# Antibody variants against a DUF3006 domain-containing protein

Target, a DUF3006 domain-containing protein from Eubacteriales: MTYIIDRFEGSFAVCEQENGSFITIPRFHLPKEAKEGDCIQYIDNTYTINEDETNARSIRIQEKLNSLWED

Starting antibody Fv, numbered sequentially along each chain: VH: QVQLVQSGAEVKKPGASVKVSCKASGYILSIQLTHWVRQAPGQGLEWMGRILFDEGKKKYAPRLQDRVTMTRDTSTSTVYMELSSLRSEDTAVYYCARVHRLDLHIAYWGQGTTVTVSS VL: DVVMTQSPLSLPVTLGQPASISCKSSQSLDDSNGFFPLNWFQQRPGQSPRRLIYEVSNRASGVPDRFSGSGSGTDFTLKISRVEAEDVGVYYCMQEGPRSDTFGQGTRLEIK

Co-folded model of the target and the binder:
Amino acid sequence: MTYIIDRFEGSFAVCEQENGSFITIPRFHLPKEAKEGDCIQYIDNTYTINEDETNARSIRIQEKLNSLWED
Amino acid sequence: QVQLVQSGAEVKKPGASVKVSCKASGYILSIQLTHWVRQAPGQGLEWMGRILFDEGKKKYAPRLQDRVTMTRDTSTSTVYMELSSLRSEDTAVYYCARVHRLDLHIAYWGQGTTVTVSS
Amino acid sequence: DVVMTQSPLSLPVTLGQPASISCKSSQSLDDSNGFFPLNWFQQRPGQSPRRLIYEVSNRASGVPDRFSGSGSGTDFTLKISRVEAEDVGVYYCMQEGPRSDTFGQGTRLEIK
């Protein structure tokens, strides 16, 4: 299960799922270093940061965003 | 789920302006790329433009660029579309649509705002 | 100024039979970086549009696997392998570009 951390609200992270819906995950269930925009995985009852996927998607997203404003 | 809530229906005379609002319910999203799309009665979808909330960048459909303005209010997390110099052919349902953050393509649609322009 | 042309504009189909909708662009949508893709939307009667397919062939979450998209260049196709009653509605292709986005005219799918 892959989630993206959209933002933090108090003791909860608001996360987007692959289907576009949002769920809340208590911050204490997440890695201490987790931040907005991180891709997280739920495997074996544990949330972990997928740094390679986080970085790759950030690059692709930024390239797509830049292309939308070219004149 | 992300819900986009739009302002209510409007009736306008030719030559007036209309301003439609769109707000995401329940969440503040880190990336909000919003499109505006309209649909005249019995017709297809027409893309009007897009606005990137965080930076305020905009791109308008060429046929509308002289009459459309898109803005946002960072304090209320609301985007707006204003169409000026209204004509009867501007009668339509106006939709806001937000992209999916993983692919940046339109994924979530508002309920639509009916704008009627009549003499 | 990319013009998207759909055919047919009206598509009566018998329940359980396949359906195919064509979308053709006035310019190639091929992009070495993949940033100007083709998308498909469904609009059921009285509803807002919903996402079906993004980037030519990717089904959105919750879309049945009887829907598939394909194509490249200027020619794109949406297929429904076995039409069901809930598939009634209007289907739109859309291209995204740096200057503007454009929709096809729509294809109305009806059960005959």

All structures and outcomes here are computed predictions, untested by experiment.

## Design 1: heavy S30Y

In the starting antibody, our first baseline, heavy S30 in CDR-H1 only grazes target D6. What does a much larger tyrosine do here?

Result: Predicted binding stays about the same. Heavy Y30 merely brushes target D6 and E36, so the ring probably finds little surface to cover.

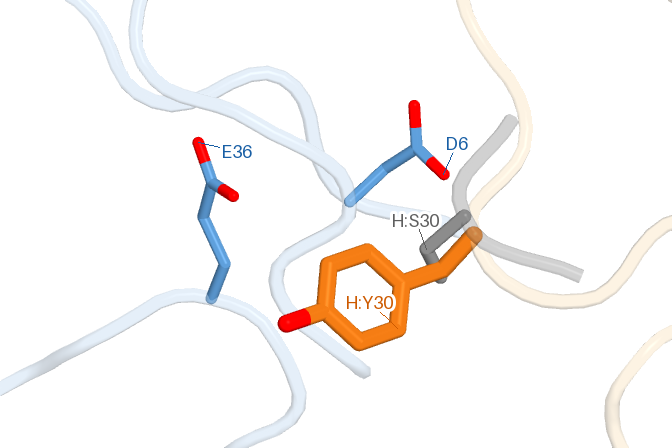
Heavy S30Y near target D6 and E36, with the old side chain gray, the new one orange and target residues blue. These views use one predicted model apiece and draw its polar contacts as dashes; the text goes by what most predictions agree on, which may be fewer bonds.

## Design 2: heavy R101K

Heavy R101 in CDR-H3 lies against target I4 and E16 and forms salt bridges with D6 and E16. What happens when lysine supplies the positive charge?

Result: The replacement is predicted to leave binding much as it was. Heavy K101 instead rests against target E36 and forms a salt bridge there, which may offset the lost pairings.

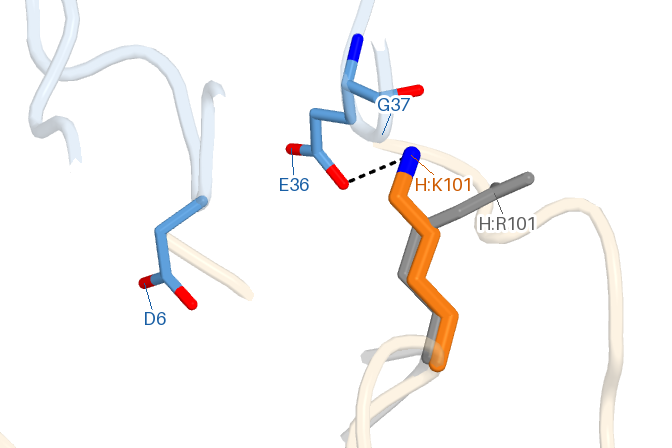
Heavy R101K with target D6, E36 and G37, the old binder overlaid on the new pose.

## Design 3: heavy R50M

Heavy R50 in CDR-H2 presses against target L68 and W69 and hydrogen-bonds to the L68 backbone. How does uncharged methionine compare?

Result: Little change in binding is predicted. Heavy M50 keeps the packing without the hydrogen bond. Heavy K59 now bonds to the target L68 backbone, perhaps compensating, while giving up its contact with W69 and its salt bridge to D71.

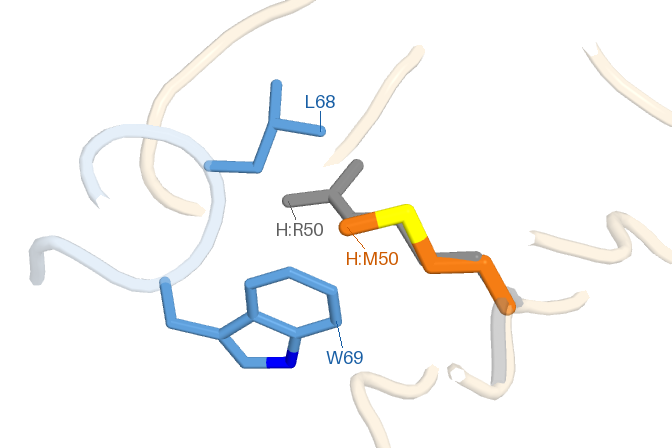
Heavy R50M with target L68 and W69, the old binder overlaid on the new pose.

## Design 4: light F35R

Light F35 in CDR-L1 rests on E63 and K64 in a target helix. What follows when arginine replaces the ring?

Result: Predicted binding holds level. Light R35 only skims target K64 and S67, suggesting that the ring's packing contributes little.

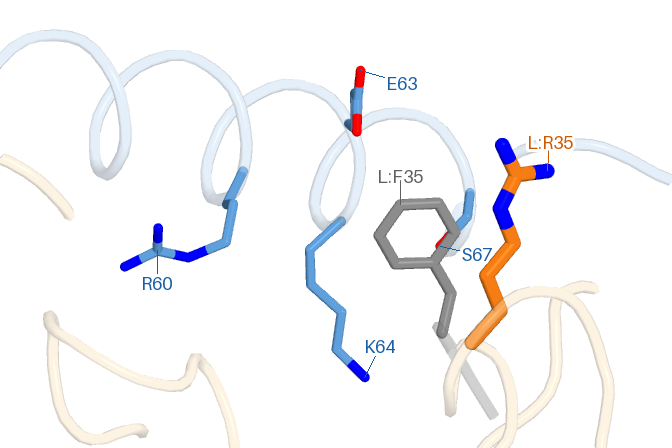
Light F35R beside target R60, E63, K64 and S67.

## Design 5: heavy D103I

Heavy D103 in CDR-H3 has only glancing contact with target I61 and K64. Does exchanging this acid for hydrophobic isoleucine matter?

Result: The design is expected to bind about as well as the baseline. The backbone of heavy I103 hydrogen-bonds to target K64, while heavy K59 loses its salt bridge with target D71. Removing the negative charge does not seem sufficient to help.

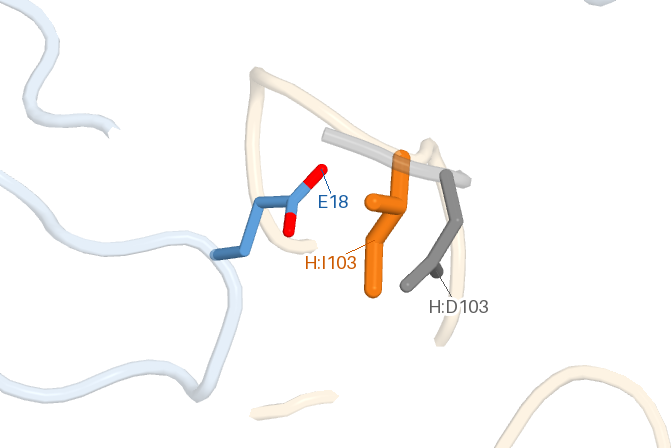
Heavy D103I with target E18.

## Design 6: light F35H

The baseline still has light F35 against target E63 and K64. How does histidine, a smaller and more polar ring, fare?

Result: Modelled binding is essentially unchanged. Light H35 has no consistent contact with the target, again implying that the interface depends little on this side chain.

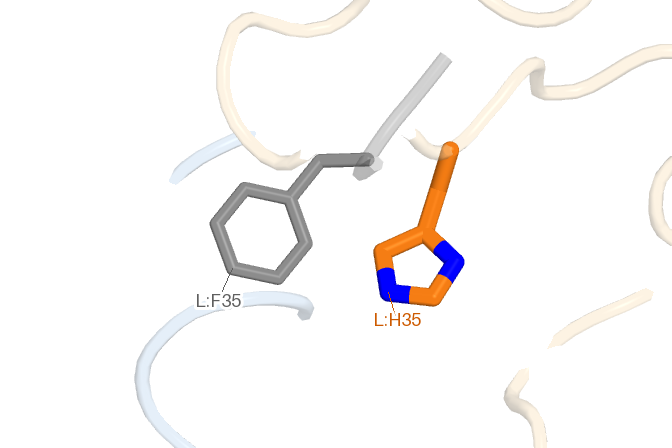
Light F35H, the old binder overlaid on the new pose, with no target residue close enough to draw.

## Design 7: heavy R50L

Heavy R50 meets target L68 and W69 and donates a hydrogen bond to the L68 backbone. What does branched, nonpolar leucine do in its place?

Result: Binding is predicted to stay similar. Heavy L50 lies against target W69, and heavy L33 shifts from target W69 to L68. Heavy K59 again trades its salt bridge with target D71 for a bond to the L68 backbone, so neighbours appear able to cover for arginine.

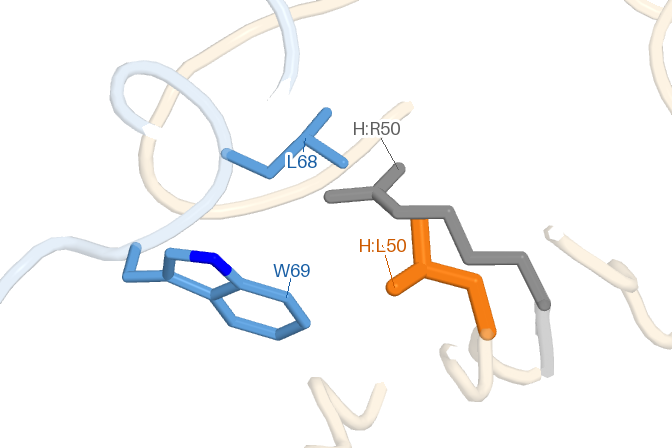
Heavy R50L beside target L68 and W69.

## Design 8: heavy R50W

Heavy R50 reaches target L68 and W69 with a long, flexible side chain. What if tryptophan's broad ring system takes over?

Result: This replacement is predicted to diminish binding. No reliable bound arrangement emerges, so its contacts cannot be described. Since methionine and leucine are tolerated, rigid bulk is a likelier cause than loss of charge. Heavy R50 stays.

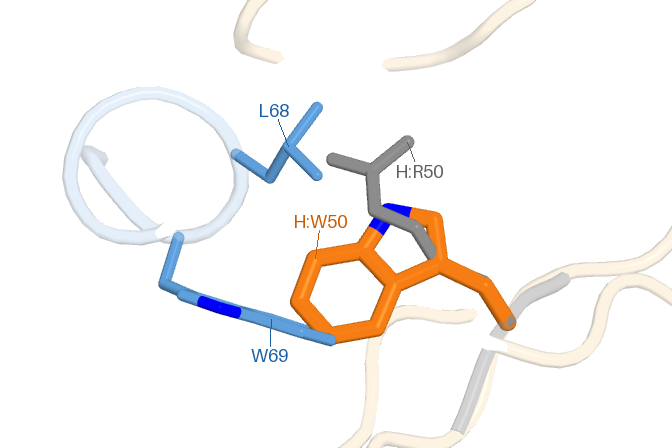
Heavy R50W with target L68 and W69, the variant overlaid on the earlier design's pose.

## Design 9: heavy I28R

Heavy I28 in CDR-H1 lightly brushes target D6 and R7. What is the effect of a positively charged arginine?

Result: Predicted binding remains comparable to the baseline. Heavy R28 finds no lasting partner and may simply face solvent. Elsewhere, heavy R101 gains a hydrogen bond to the target I5 backbone, without evident benefit.

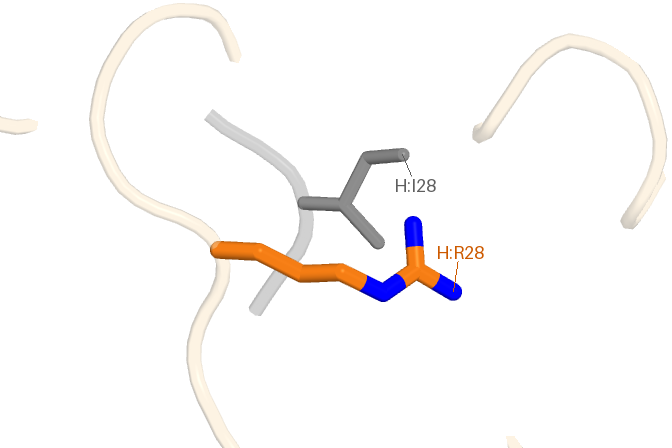
Heavy I28R, the old binder overlaid on the new pose, with no target residue within drawing range.

## Design 10: heavy K57P

Heavy K57 in CDR-H2 leans on target W69. How does proline, which restricts the backbone, behave here?

Result: No appreciable shift in binding is predicted. Heavy P57 also lies against target W69, so this contact probably needs hydrocarbon surface rather than charge.

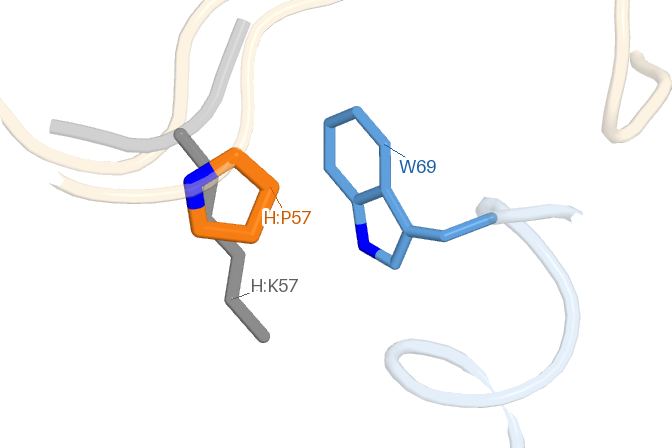
Heavy K57P beside target W69.

## Design 11: heavy Y27F

Heavy Y27 in CDR-H1 sits against target R7 and F22. What happens when phenylalanine removes its hydroxyl group?

Result: The design is predicted to bind much like the baseline. Heavy F27 makes no persistent target contact, and light E55 replaces light E96 in a salt bridge with target K64. The contacts do not explain why losing the ring's packing costs so little.

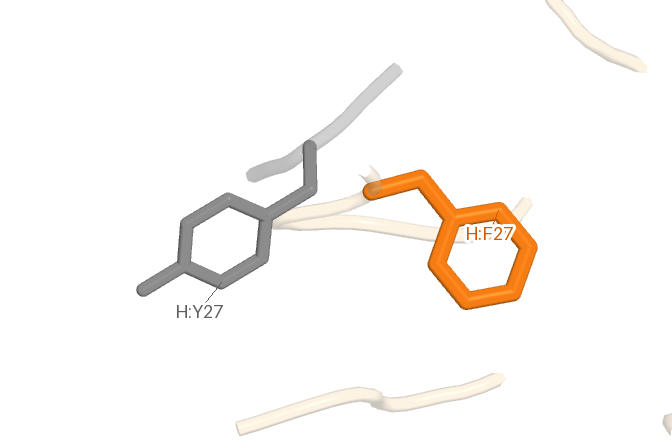
Heavy Y27F, the old binder overlaid on the new pose, with no target residue near enough to show.

## Design 12: heavy R101H

Heavy R101 touches target I4 and pairs with the acidic D6 and E16. What does a shorter, mostly neutral histidine do?

Result: Histidine is predicted to boost binding, and heavy R101H enters the baseline. Heavy H101 nestles against target D6 and hydrogen-bonds to its backbone. Arginine and lysine both form salt bridges yet fare less well, so a compact polar ring may fit this target strand better than a long cation.

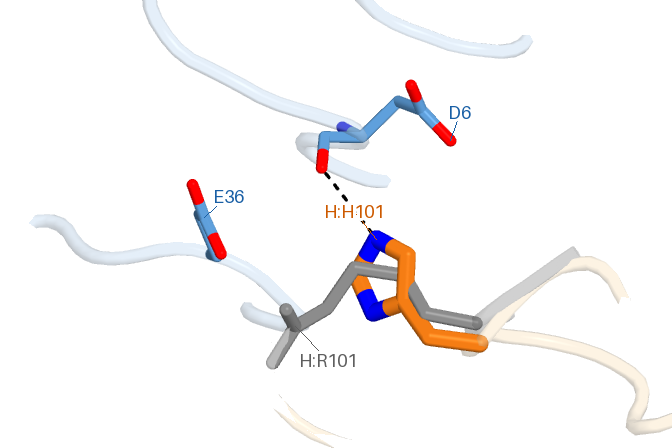
Heavy R101H with target D6 and E36, the old binder overlaid on the new pose.

## Design 13: light F35L

In the new baseline, light F35 covers target R60, E63 and K64. How does nonaromatic leucine compare?

Result: Predicted binding hardly moves. Light L35 retains contact with target E63 and K64, and its backbone hydrogen-bonds to K64, while heavy L102 loses its packing against target I4. This light-chain position appears to accept varied chemistry.

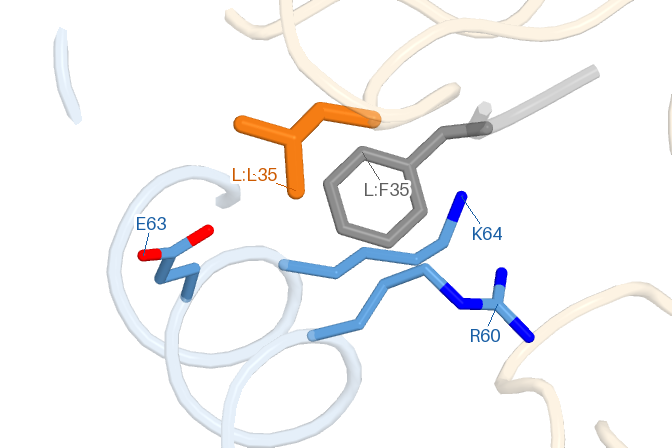
Light F35L beside target R60, E63 and K64.

## Design 14: heavy I51Y

Heavy I51 in CDR-H2 makes marginal contact with target W69. Does a larger, aromatic tyrosine change anything?

Result: Binding is expected to be about the same. Heavy Y51 also scarcely reaches target W69, possibly because the side chain points away from the interface.

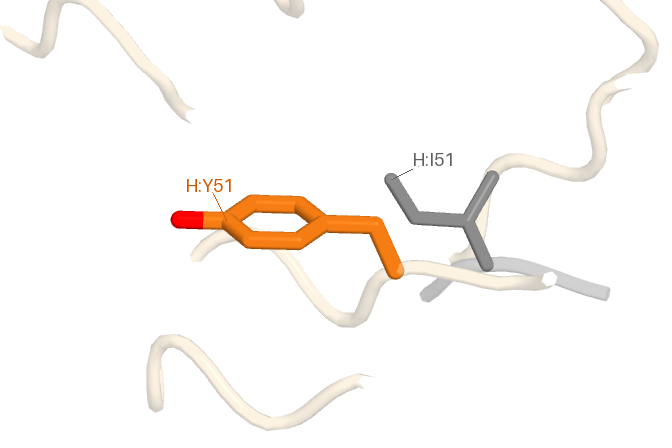
Heavy I51Y, with no target residue close enough to draw.

## Design 15: heavy D103K

Heavy D103 still only grazes target I61 and K64. What comes of reversing its charge with lysine?

Result: The reversal is predicted to boost binding, so heavy D103K joins R101H in the baseline. Heavy K103 forms a salt bridge with target E16, and its backbone hydrogen-bonds to target K64. Heavy H101 gains contact with target E36, heavy L102 exchanges target I4 for G37 and I61, and heavy K59 loses its bridge to target D71.

Isoleucine makes the same backbone bond without benefit, which points to the pairing with target E16 and the repacked loop as likely causes. The comparison is imperfect, because the isoleucine design still has heavy R101.

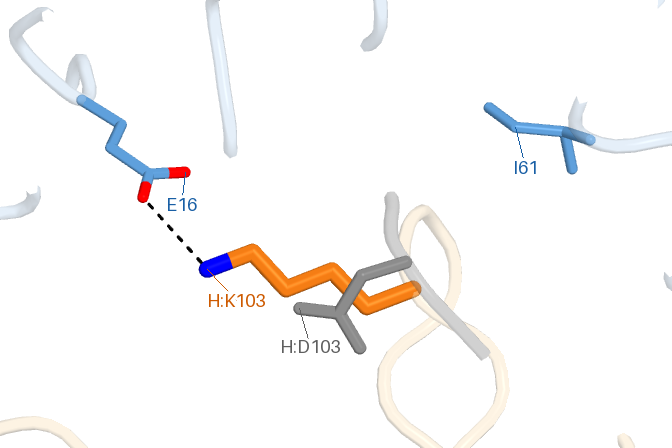
Heavy D103K with target E16 and I61.

## Design 16: heavy L29P

Heavy L29 in CDR-H1 now just brushes target E36. What does a conformationally restricted proline do in this loop?

Result: Proline is predicted to boost binding, and heavy L29P is carried forward. Heavy P29 itself hardly meets target E36, but nearby heavy Y27 gains a hydrogen bond to that glutamate. The effect is probably indirect, with proline favoring a loop shape that positions its neighbour.

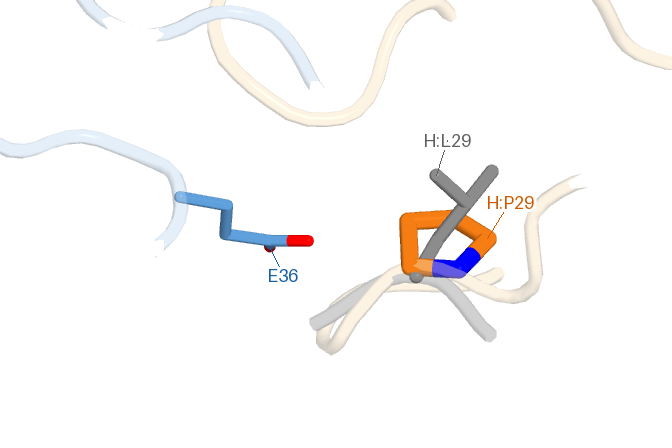
Heavy L29P near target E36.

## The best design overall

The design combining heavy L29P, R101H and D103K is predicted to bind far better than the starting antibody, and its interface is modelled with confidence.

Final sequence: VH: QVQLVQSGAEVKKPGASVKVSCKASGYIPSIQLTHWVRQAPGQGLEWMGRILFDEGKKKYAPRLQDRVTMTRDTSTSTVYMELSSLRSEDTAVYYCARVHHLKLHIAYWGQGTTVTVSS VL: DVVMTQSPLSLPVTLGQPASISCKSSQSLDDSNGFFPLNWFQQRPGQSPRRLIYEVSNRASGVPDRFSGSGSGTDFTLKISRVEAEDVGVYYCMQEGPRSDTFGQGTRLEIK

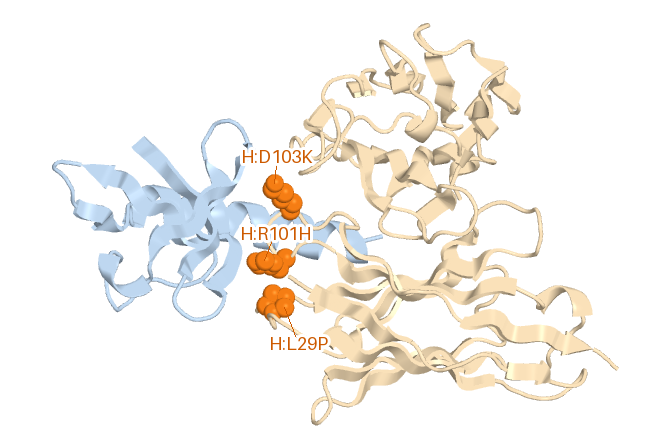
The whole final complex, with the target pale blue, the binder pale orange and side chains that differ from the start as orange spheres.

## What this target wants from a binder

The predictions favor a binder that engages both the target's acidic D6, E16 and E36 and its helix from R60 to W69. For the acidic group, they prefer a compact hydrogen-bonding histidine at heavy 101, against target D6, and a positive lysine at heavy 103, paired with target E16. Placement seems to matter more than net charge, since arginine at heavy 28 adds nothing evident. Proline is favored at heavy 29, where the neighbouring heavy Y27 and S30 hydrogen-bond to target E36.

Along the helix, the modelled interface is largely nonpolar. Heavy L102 meets target I61, heavy L104 covers target I61, K64 and L65, and heavy L33, R50, L52, K57 and K59 surround target W69. Of these binder positions, only 50 and 57 are varied, so the others' roles rest on contacts alone. Heavy 50 accepts arginine, methionine or leucine, and heavy 57 accepts lysine or proline. Light 35 tolerates every replacement tried.

The predictions argue against bulky tryptophan at heavy 50, a long cation at heavy 101 and an acid at heavy 103, and they give no reason to add aromatic bulk at heavy 30 or 51.